# Shaping a nanobody against an anti-sigma factor antagonist

The starting design is a 113-residue nanobody set against a largely helical patch of an anti-sigma factor antagonist from a Gammaproteobacteria bacterium.

Target: MNVSTEVNNTITVARLDGRLDAAAVRNYRDELKKTTEGLDKWMILNMENVDFIDSSGLGLIVSLVRNARENNADVAISNLSAQAQTLFELTRMTRIFSIYADENSALESLS

Starting design: DVQLVESGGGLVQPGGSLRLSCAASESNFKINIMAWYRQGPGEQRELVAVIINEDTAGYADSVKGRFTISRDNAKNMVYLLMSNLRPEDTAVYYCNRIGNKPWGQGTQVTVSS

Predicted structure:
């Protein structure tokens, strides 16, 4: 998995590419956690190019939200695949996360 | 890779019960998000139940309260307990990891009087 990060109008956008699995958690947990500690207010996780997720990867997303909220910030998710969207809906994770259809919608809403 | 074998389907009367089984052969089964899907005659395949881990499961509205998904990580098994079955539950049922593309052969469930 690869991660690219940029700041757009005080919003940090992290774009995930590949498999959000246990290996991705080992490789990126510390970097992403540190990013949540330095947020102005919002981070957007763009998941357009995420083609696989396991419970380790899902746990990472939950921990990033928790860390951001402990630092008076928050994490939103954009570009979920249809299958990931259904997973989040059936398990009621849409109640935990701010979810947007795409990155631009998230940027417009959170600005 | 993961090989998934569904079993436990059959013919049952309305109001009846069945328990479907899914055997997986993989080393990291316990971290996989597992699901049951079904495909009725002339319909698209739909997700009916998902289990993230032993504590967290979700269900489609059409089966909520009647179906229970569970897992046994020691045996690499996923189950779907189906109760109070209706004719509209007639379908081929498939087990899979969330995001996995290859499908097994599935197991046929037929609910008919």
């Amino acid at each position: 998995m690869n991660v690219s990060t940029e700041v757009n109008n005080t919003i940090t956008v992290a774009r995930l590419d590949g498999r959000l699995d246990a290996a991705a958690v080992r490789n990126y947990r510390d970097e992403l956690k540190k990013t949540t500690e330095g947020l102005d207010k919002w981070m957007i996780l763009n998941m357009e190019n995420v083609d696989f997720i396991d419970s380790s990867g899902l746990g990472l997303i939950v921990s990033l939200v928790r860390n951001a909220r402990e630092n008076n910030a928050d994490v939103a998710i954009s570009n979920l695949s249809a299958q990931a969207q259904t997973l989040f809906e059936l398990t009621r994770m849409t109640r935990i996360f701010s979810i947007y259809a795409d990155e631009n919608s998230a940027l417009e809403s959170l600005s | 890779d993961v090989q998934l074998v569904e079993s436990g389907g059959g013919l049952v009367q309305p109001g009846g019960s069945l328990r479907l089984s899914c055997a997986a052969s993989e080393s990291n089964f316990k971290i996989n998000i597992m699901a049951w899907y079904r495909q009725g005659p002339g319909e698209q395949r739909e997700l009916v139940a998902v289990i993230i881990n032993e504590d967290t499961a979700g269900y489609a509205d059409s089966v909520k309260g009647r179906f229970t998904i569970s897992r046994d990580n020691a045996k690499n098994m996923v189950y779907l307990l189906m109760s109070n079955l209706r004719p509209e539950d007639t379908a081929v049922y498939y087990c899979n990891r969330i995001g996995n593309k290859p499908w097994g052969q599935g197991t046929q469930v037929t609910v008919s009087s």

All structures and binding effects here are computed predictions, not measurements. Numbering is sequential along each chain, without an antibody scheme.

Binder I33 (CDR1), V50 and I52 (CDR2) gather around target L87, while framework L47 rests on target T86 and L90. Binder I31 hydrogen-bonds to target S55, and binder Y37 and G99 to target Q83.

Each candidate makes replacements in the baseline, the best binder so far.

## Candidate 1

Problem: I52 contacts target L58, L87, T91 and M93. I to Y at position 52 would impair recognition. True?

Solution: True, predicted recognition suffers greatly, with no reliable placement. Tyrosine is probably too bulky for this hydrophobic patch.

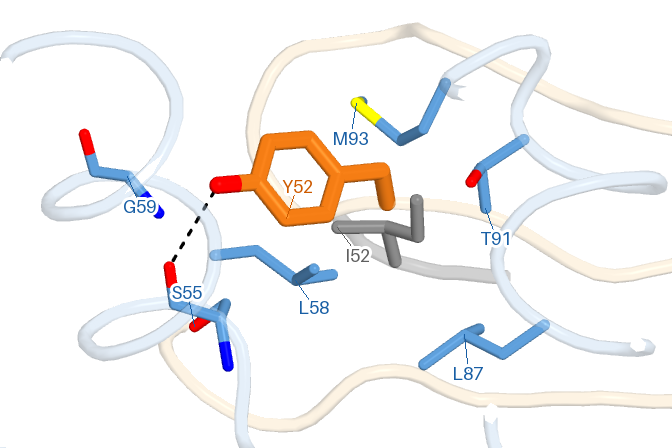
I (gray) to Y (orange) at position 52, with target L58, L87, T91 and M93 (blue). The close-ups each come from a single predicted structure, whose polar contacts are dashed; the discussion ignores those that don't recur across predictions.

## Candidate 2

Problem: G58 in CDR2 grazes target L90 and T91. Up, down, or flat: binding after G to N at position 58?

Solution: Down, in the prediction, and the docking becomes uncertain. There may be little room for a side chain.

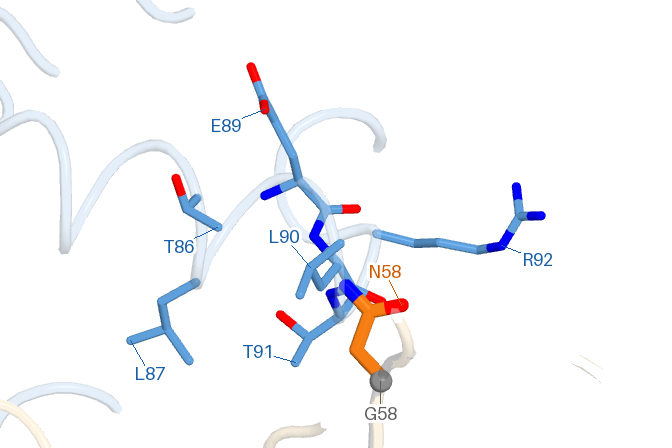
G to N at position 58, overlaid on the baseline pose near target L90 and T91.

## Candidate 3

Problem: V50 rests against target L87 and L90. Does V to F at position 50 weaken or strengthen the association?

Solution: Weakens it sharply in the model, leaving no dependable arrangement. The ring likely crowds the leucines.

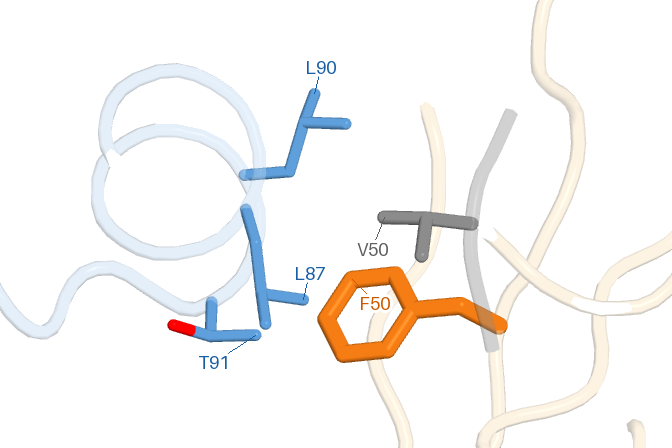
V to F at position 50, beside target L87 and L90.

## Candidate 4

Problem: I52 meets target L58, L87, T91 and M93; G58 skims target L90 and T91. I to F at position 52 with G to I at position 58 would impair recognition. True?

Solution: True, predicted recognition falls steeply and placement is unresolved. Both add bulk, so either could be responsible.

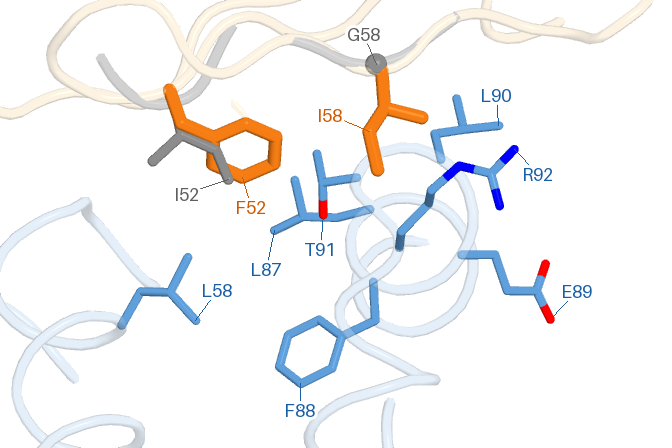
F52 and I58 replacements, overlaid on the baseline pose near target L58, L87 and L90.

## Candidate 5

Problem: V50 contacts target L87 and L90; G58 brushes target L90 and T91. Up, down, or flat: binding after V to E at position 50 and G to Y at position 58?

Solution: Far down, as modelled, without a trustworthy pose. Buried charge, crowding or both could explain it.

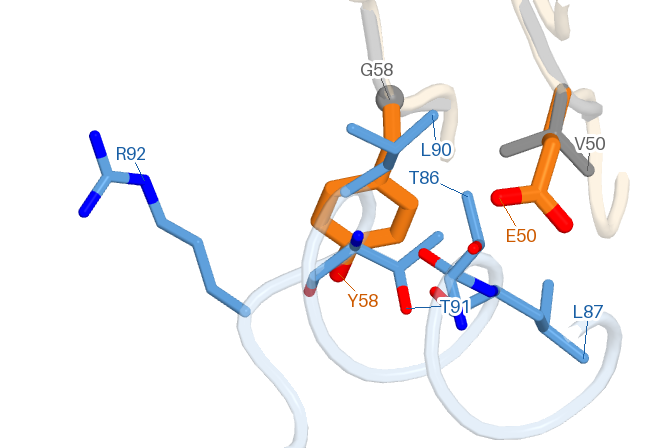
E50 and Y58 replacements, overlaid on the baseline pose near target L87, L90 and T91.

## Candidate 6

Problem: I33 lies against target D54, S55 and L87; Y59 in CDR2 grazes target L90. Does I to H at position 33 with Y to K at position 59 weaken or strengthen the association?

Solution: Weakens it greatly in the prediction, with no clear docking. Polar histidine may suit the leucine poorly, though neither replacement is isolated.

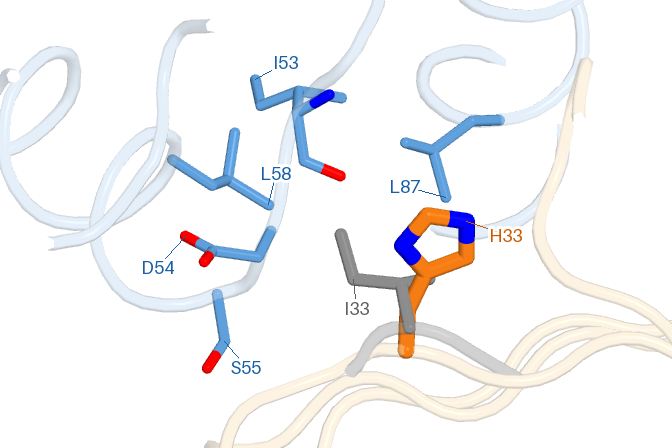
I to H at position 33, overlaid on the baseline pose near target D54, S55 and L87.

## Candidate 7

Problem: K30 in CDR1 has no lasting target contact. K to P at position 30 would impair recognition. True?

Solution: Not true; predicted recognition improves, and P30 joins the baseline. Proline makes no lasting contact either, but may steady the loop.

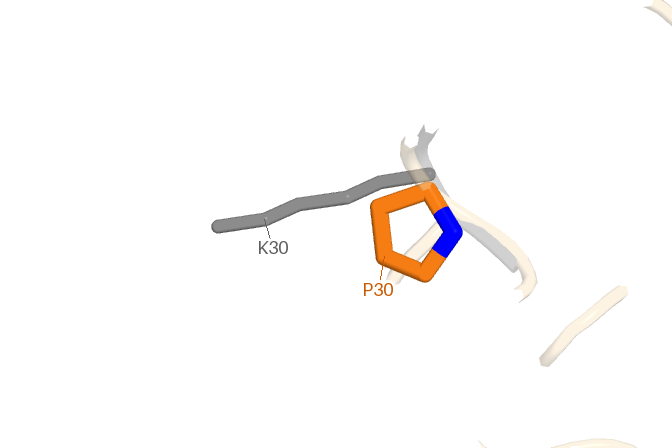
K to P at position 30, with no target residue close enough to draw.

## Candidate 8

Problem: I33 touches target D54, S55 and L87. Up, down, or flat: binding after I to F at position 33?

Solution: Far down, by computation, with placement in doubt. Phenylalanine is hydrophobic too, so size or shape is the likely trouble.

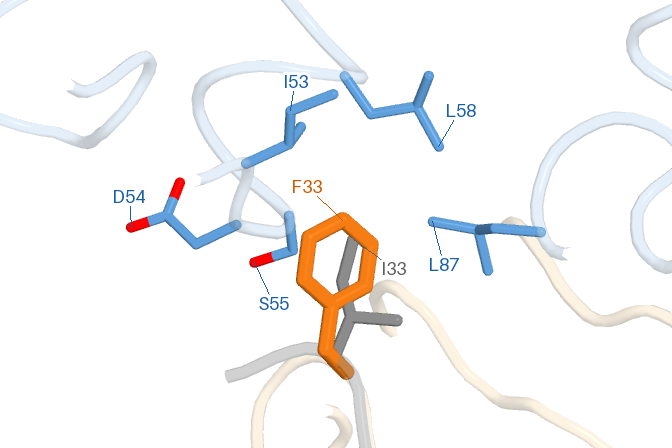
I to F at position 33, beside target D54, S55 and L87.

## Candidate 9

Problem: Y59 lightly brushes target L90. Does Y to T at position 59 weaken or strengthen the association?

Solution: Does neither appreciably in the model, and the baseline keeps Y59. Threonine makes the same glancing contact, suggesting the ring adds little.

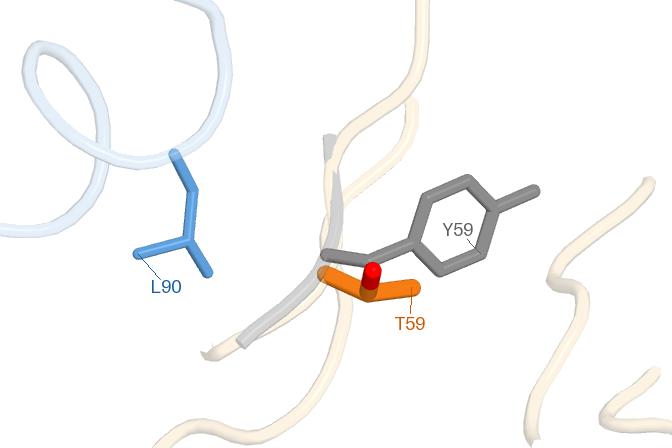
Y to T at position 59, beside target L90.

## Candidate 10

Problem: P30 lacks a persistent contact, while I33 meets target D54, S55 and L87. P to L at position 30 with I to L at position 33 would impair recognition. True?

Solution: True, predicted recognition is much poorer, with no settled pose. A looser loop or altered packing could be responsible.

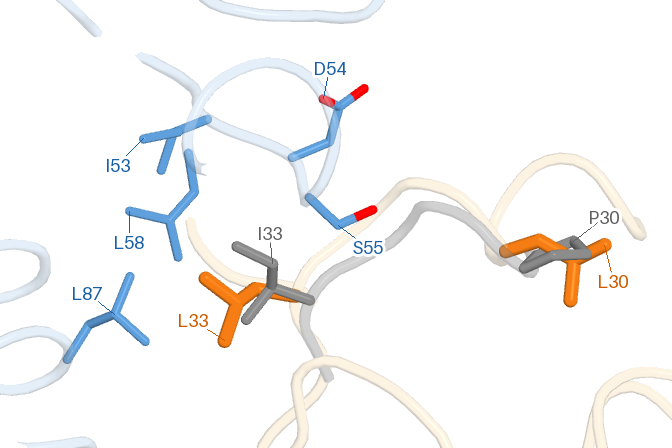
L30 and L33 replacements, overlaid on the baseline pose near target D54, S55 and L87.

## Candidate 11

Problem: I33 sits against target D54, S55 and L87. Up, down, or flat: binding after I to L at position 33 alone?

Solution: Far down in the prediction; this replacement suffices to unsettle the docking. Leucine matches isoleucine in size, so branching appears to matter.

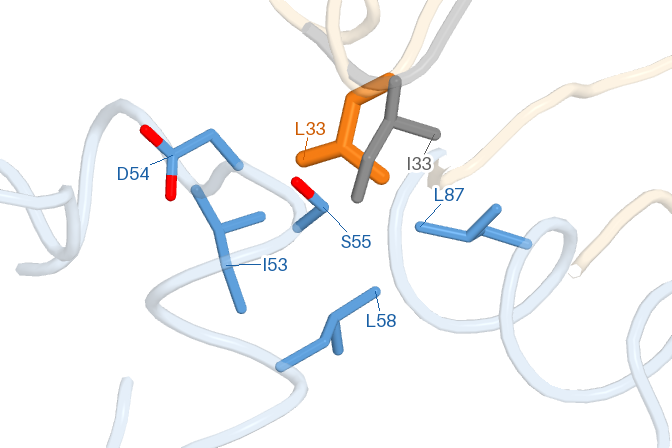
I to L at position 33, beside target D54, S55 and L87.

## Candidate 12

Problem: P30 has no regular partner on the target. Does P to Y at position 30 weaken or strengthen the association?

Solution: Weakens it greatly, as modelled. Tyrosine just reaches target S55, which probably cannot offset losing proline's rigidity.

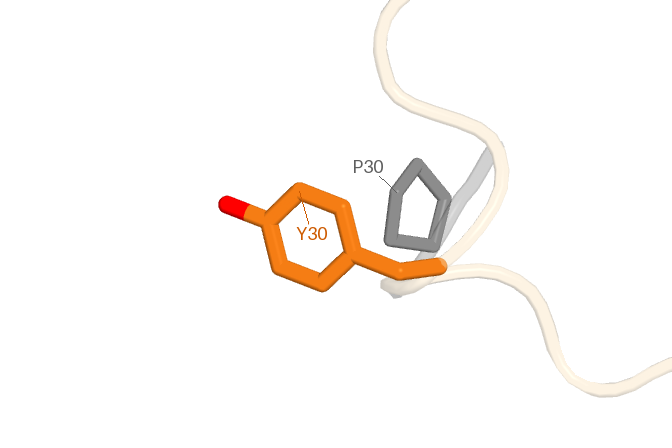
P to Y at position 30, with no target residue close enough to draw.

## Candidate 13

Problem: G58 skims target L90 and T91. G to S at position 58 would impair recognition. True?

Solution: True, predicted recognition drops sharply and no convincing pose emerges. Serine is small, so this spot may need glycine's minimal size or backbone freedom.

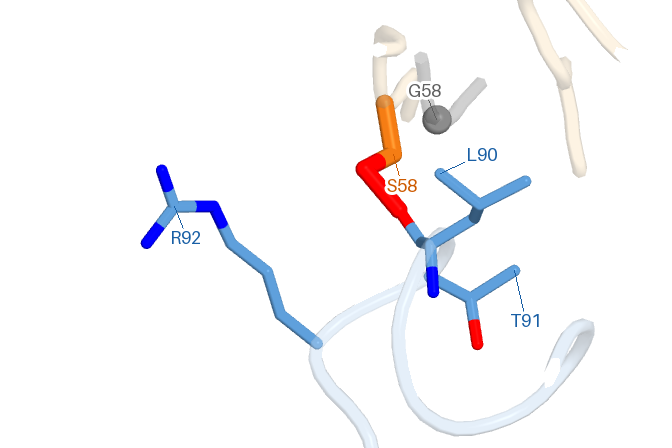
G to S at position 58, beside target L90, T91 and R92.

## Candidate 14

Problem: The I31 backbone in CDR1 hydrogen-bonds to target S55. Up, down, or flat: binding after I to L at position 31?

Solution: Up, by prediction, and L31 is carried forward. The hydrogen bonds are unchanged, so they do not explain the gain.

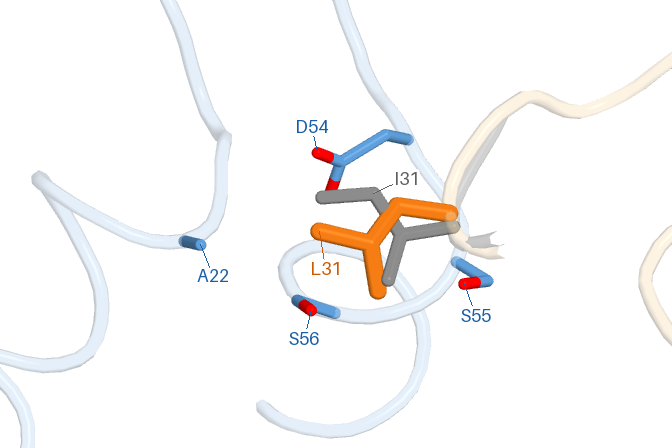
I to L at position 31, beside target A22, D54, S55 and S56.

## Candidate 15

Problem: I52 now contacts target S55, L58 and T91. Does I to T at position 52 weaken or strengthen the association?

Solution: Weakens it severely in the model, leaving placement uncertain. Smaller, polar threonine probably covers target L58 poorly.

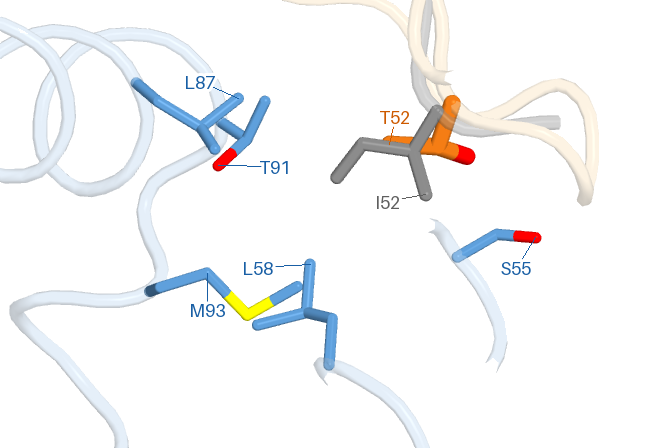
I to T at position 52, overlaid on the baseline pose near target S55, L58 and T91.

## Candidate 16

Problem: Neither N32 (CDR1) nor T56 (CDR2) consistently touches the target. N to A at position 32 with T to I at position 56 would impair recognition. True?

Solution: Not true; predicted recognition improves, and both enter the baseline. A32 gains no steady contact, while I56 grazes target T91. That touch may help, but credit cannot be divided.

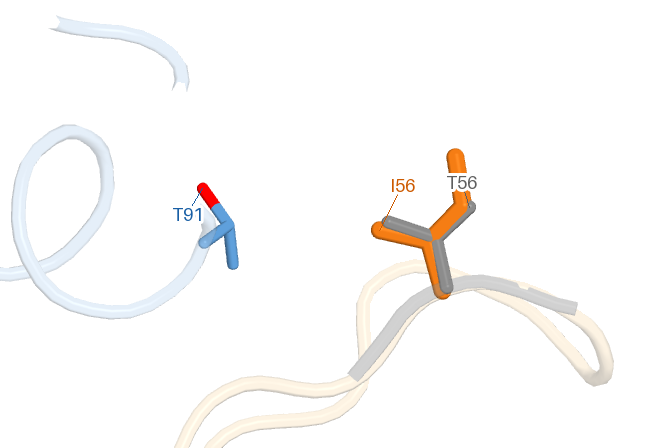
T to I at position 56, beside target T91.

## Candidate 17

Problem: R97 in CDR3 leans on target F52, near the likewise positive target R19. Up, down, or flat: binding after R to Y at position 97?

Solution: Up, as computed, and Y97 joins the baseline. It keeps the F52 contact, likely with less repulsion. Binder I98 gains a backbone hydrogen bond with target I53 and packing against target L87, and binder I33 reaches target I53. Binder L31, L47 and I52 lose packing against target D54, L90 and S55, respectively.

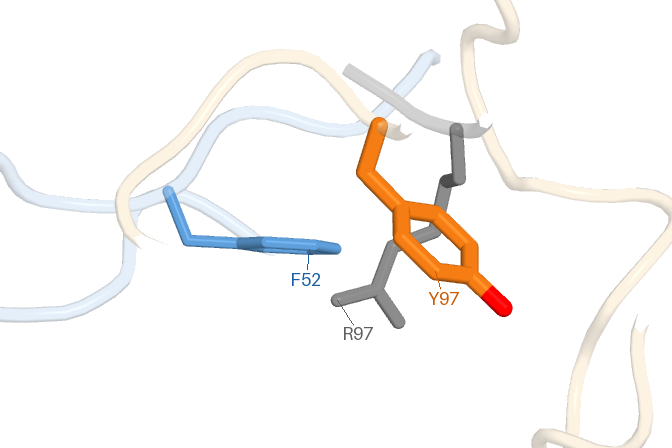
R to Y at position 97, beside target F52.

## Candidate 18

Problem: I52 meets target L58, L87 and T91; Y97 meets target F52. Does I to V at position 52 with Y to R at position 97 weaken or strengthen the association?

Solution: Weakens it, in the prediction. V52 contacts target S55 and L58, and R97 retains target F52. Binder L47 and I56 gain packing, but I33 loses target I53 and L58, and Y37 loses its hydrogen bond to target Q83. Restored charge and shorter reach may both contribute.

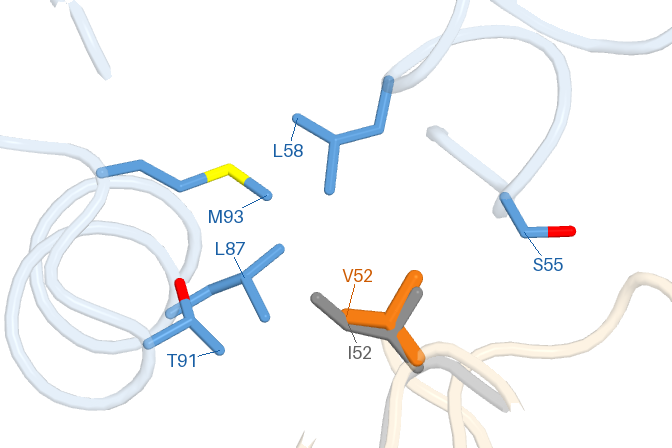
I to V at position 52, beside target S55, L58, L87 and T91.

## What this target wants

The best design is candidate 17: DVQLVESGGGLVQPGGSLRLSCAASESNFPLAIMAWYRQGPGEQRELVAVIINEDIAGYADSVKGRFTISRDNAKNMVYLLMSNLRPEDTAVYYCNYIGNKPWGQGTQVTVSS

It carries P30, L31, A32, I56 and Y97, has a confidently modelled interface, and is predicted to bind far better than the start.

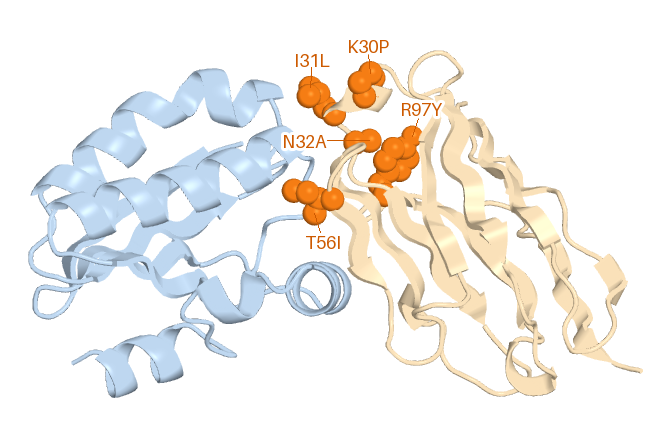
The final complex, with target pale blue, binder pale orange and side chains that differ from the start as orange spheres.

The predictions favor a closely fitted core of beta-branched, hydrophobic binder residues, I33, V50 and I52, around target L87. Hydrogen bonds frame it: the binder backbone at L31, I98, G99 and N100 engages target S55, I53, Q83 and D51, respectively, and binder Y37 also bonds to Q83.

Around that core, they favor proline at binder position 30, leucine at 31, A32 and I56 as a pair, and neutral, aromatic tyrosine at 97 against target F52. Position 59 tolerates threonine. They argue against rings or polar groups in the core, leucine at 33, replacing glycine at 58, and arginine at 97 beside target R19.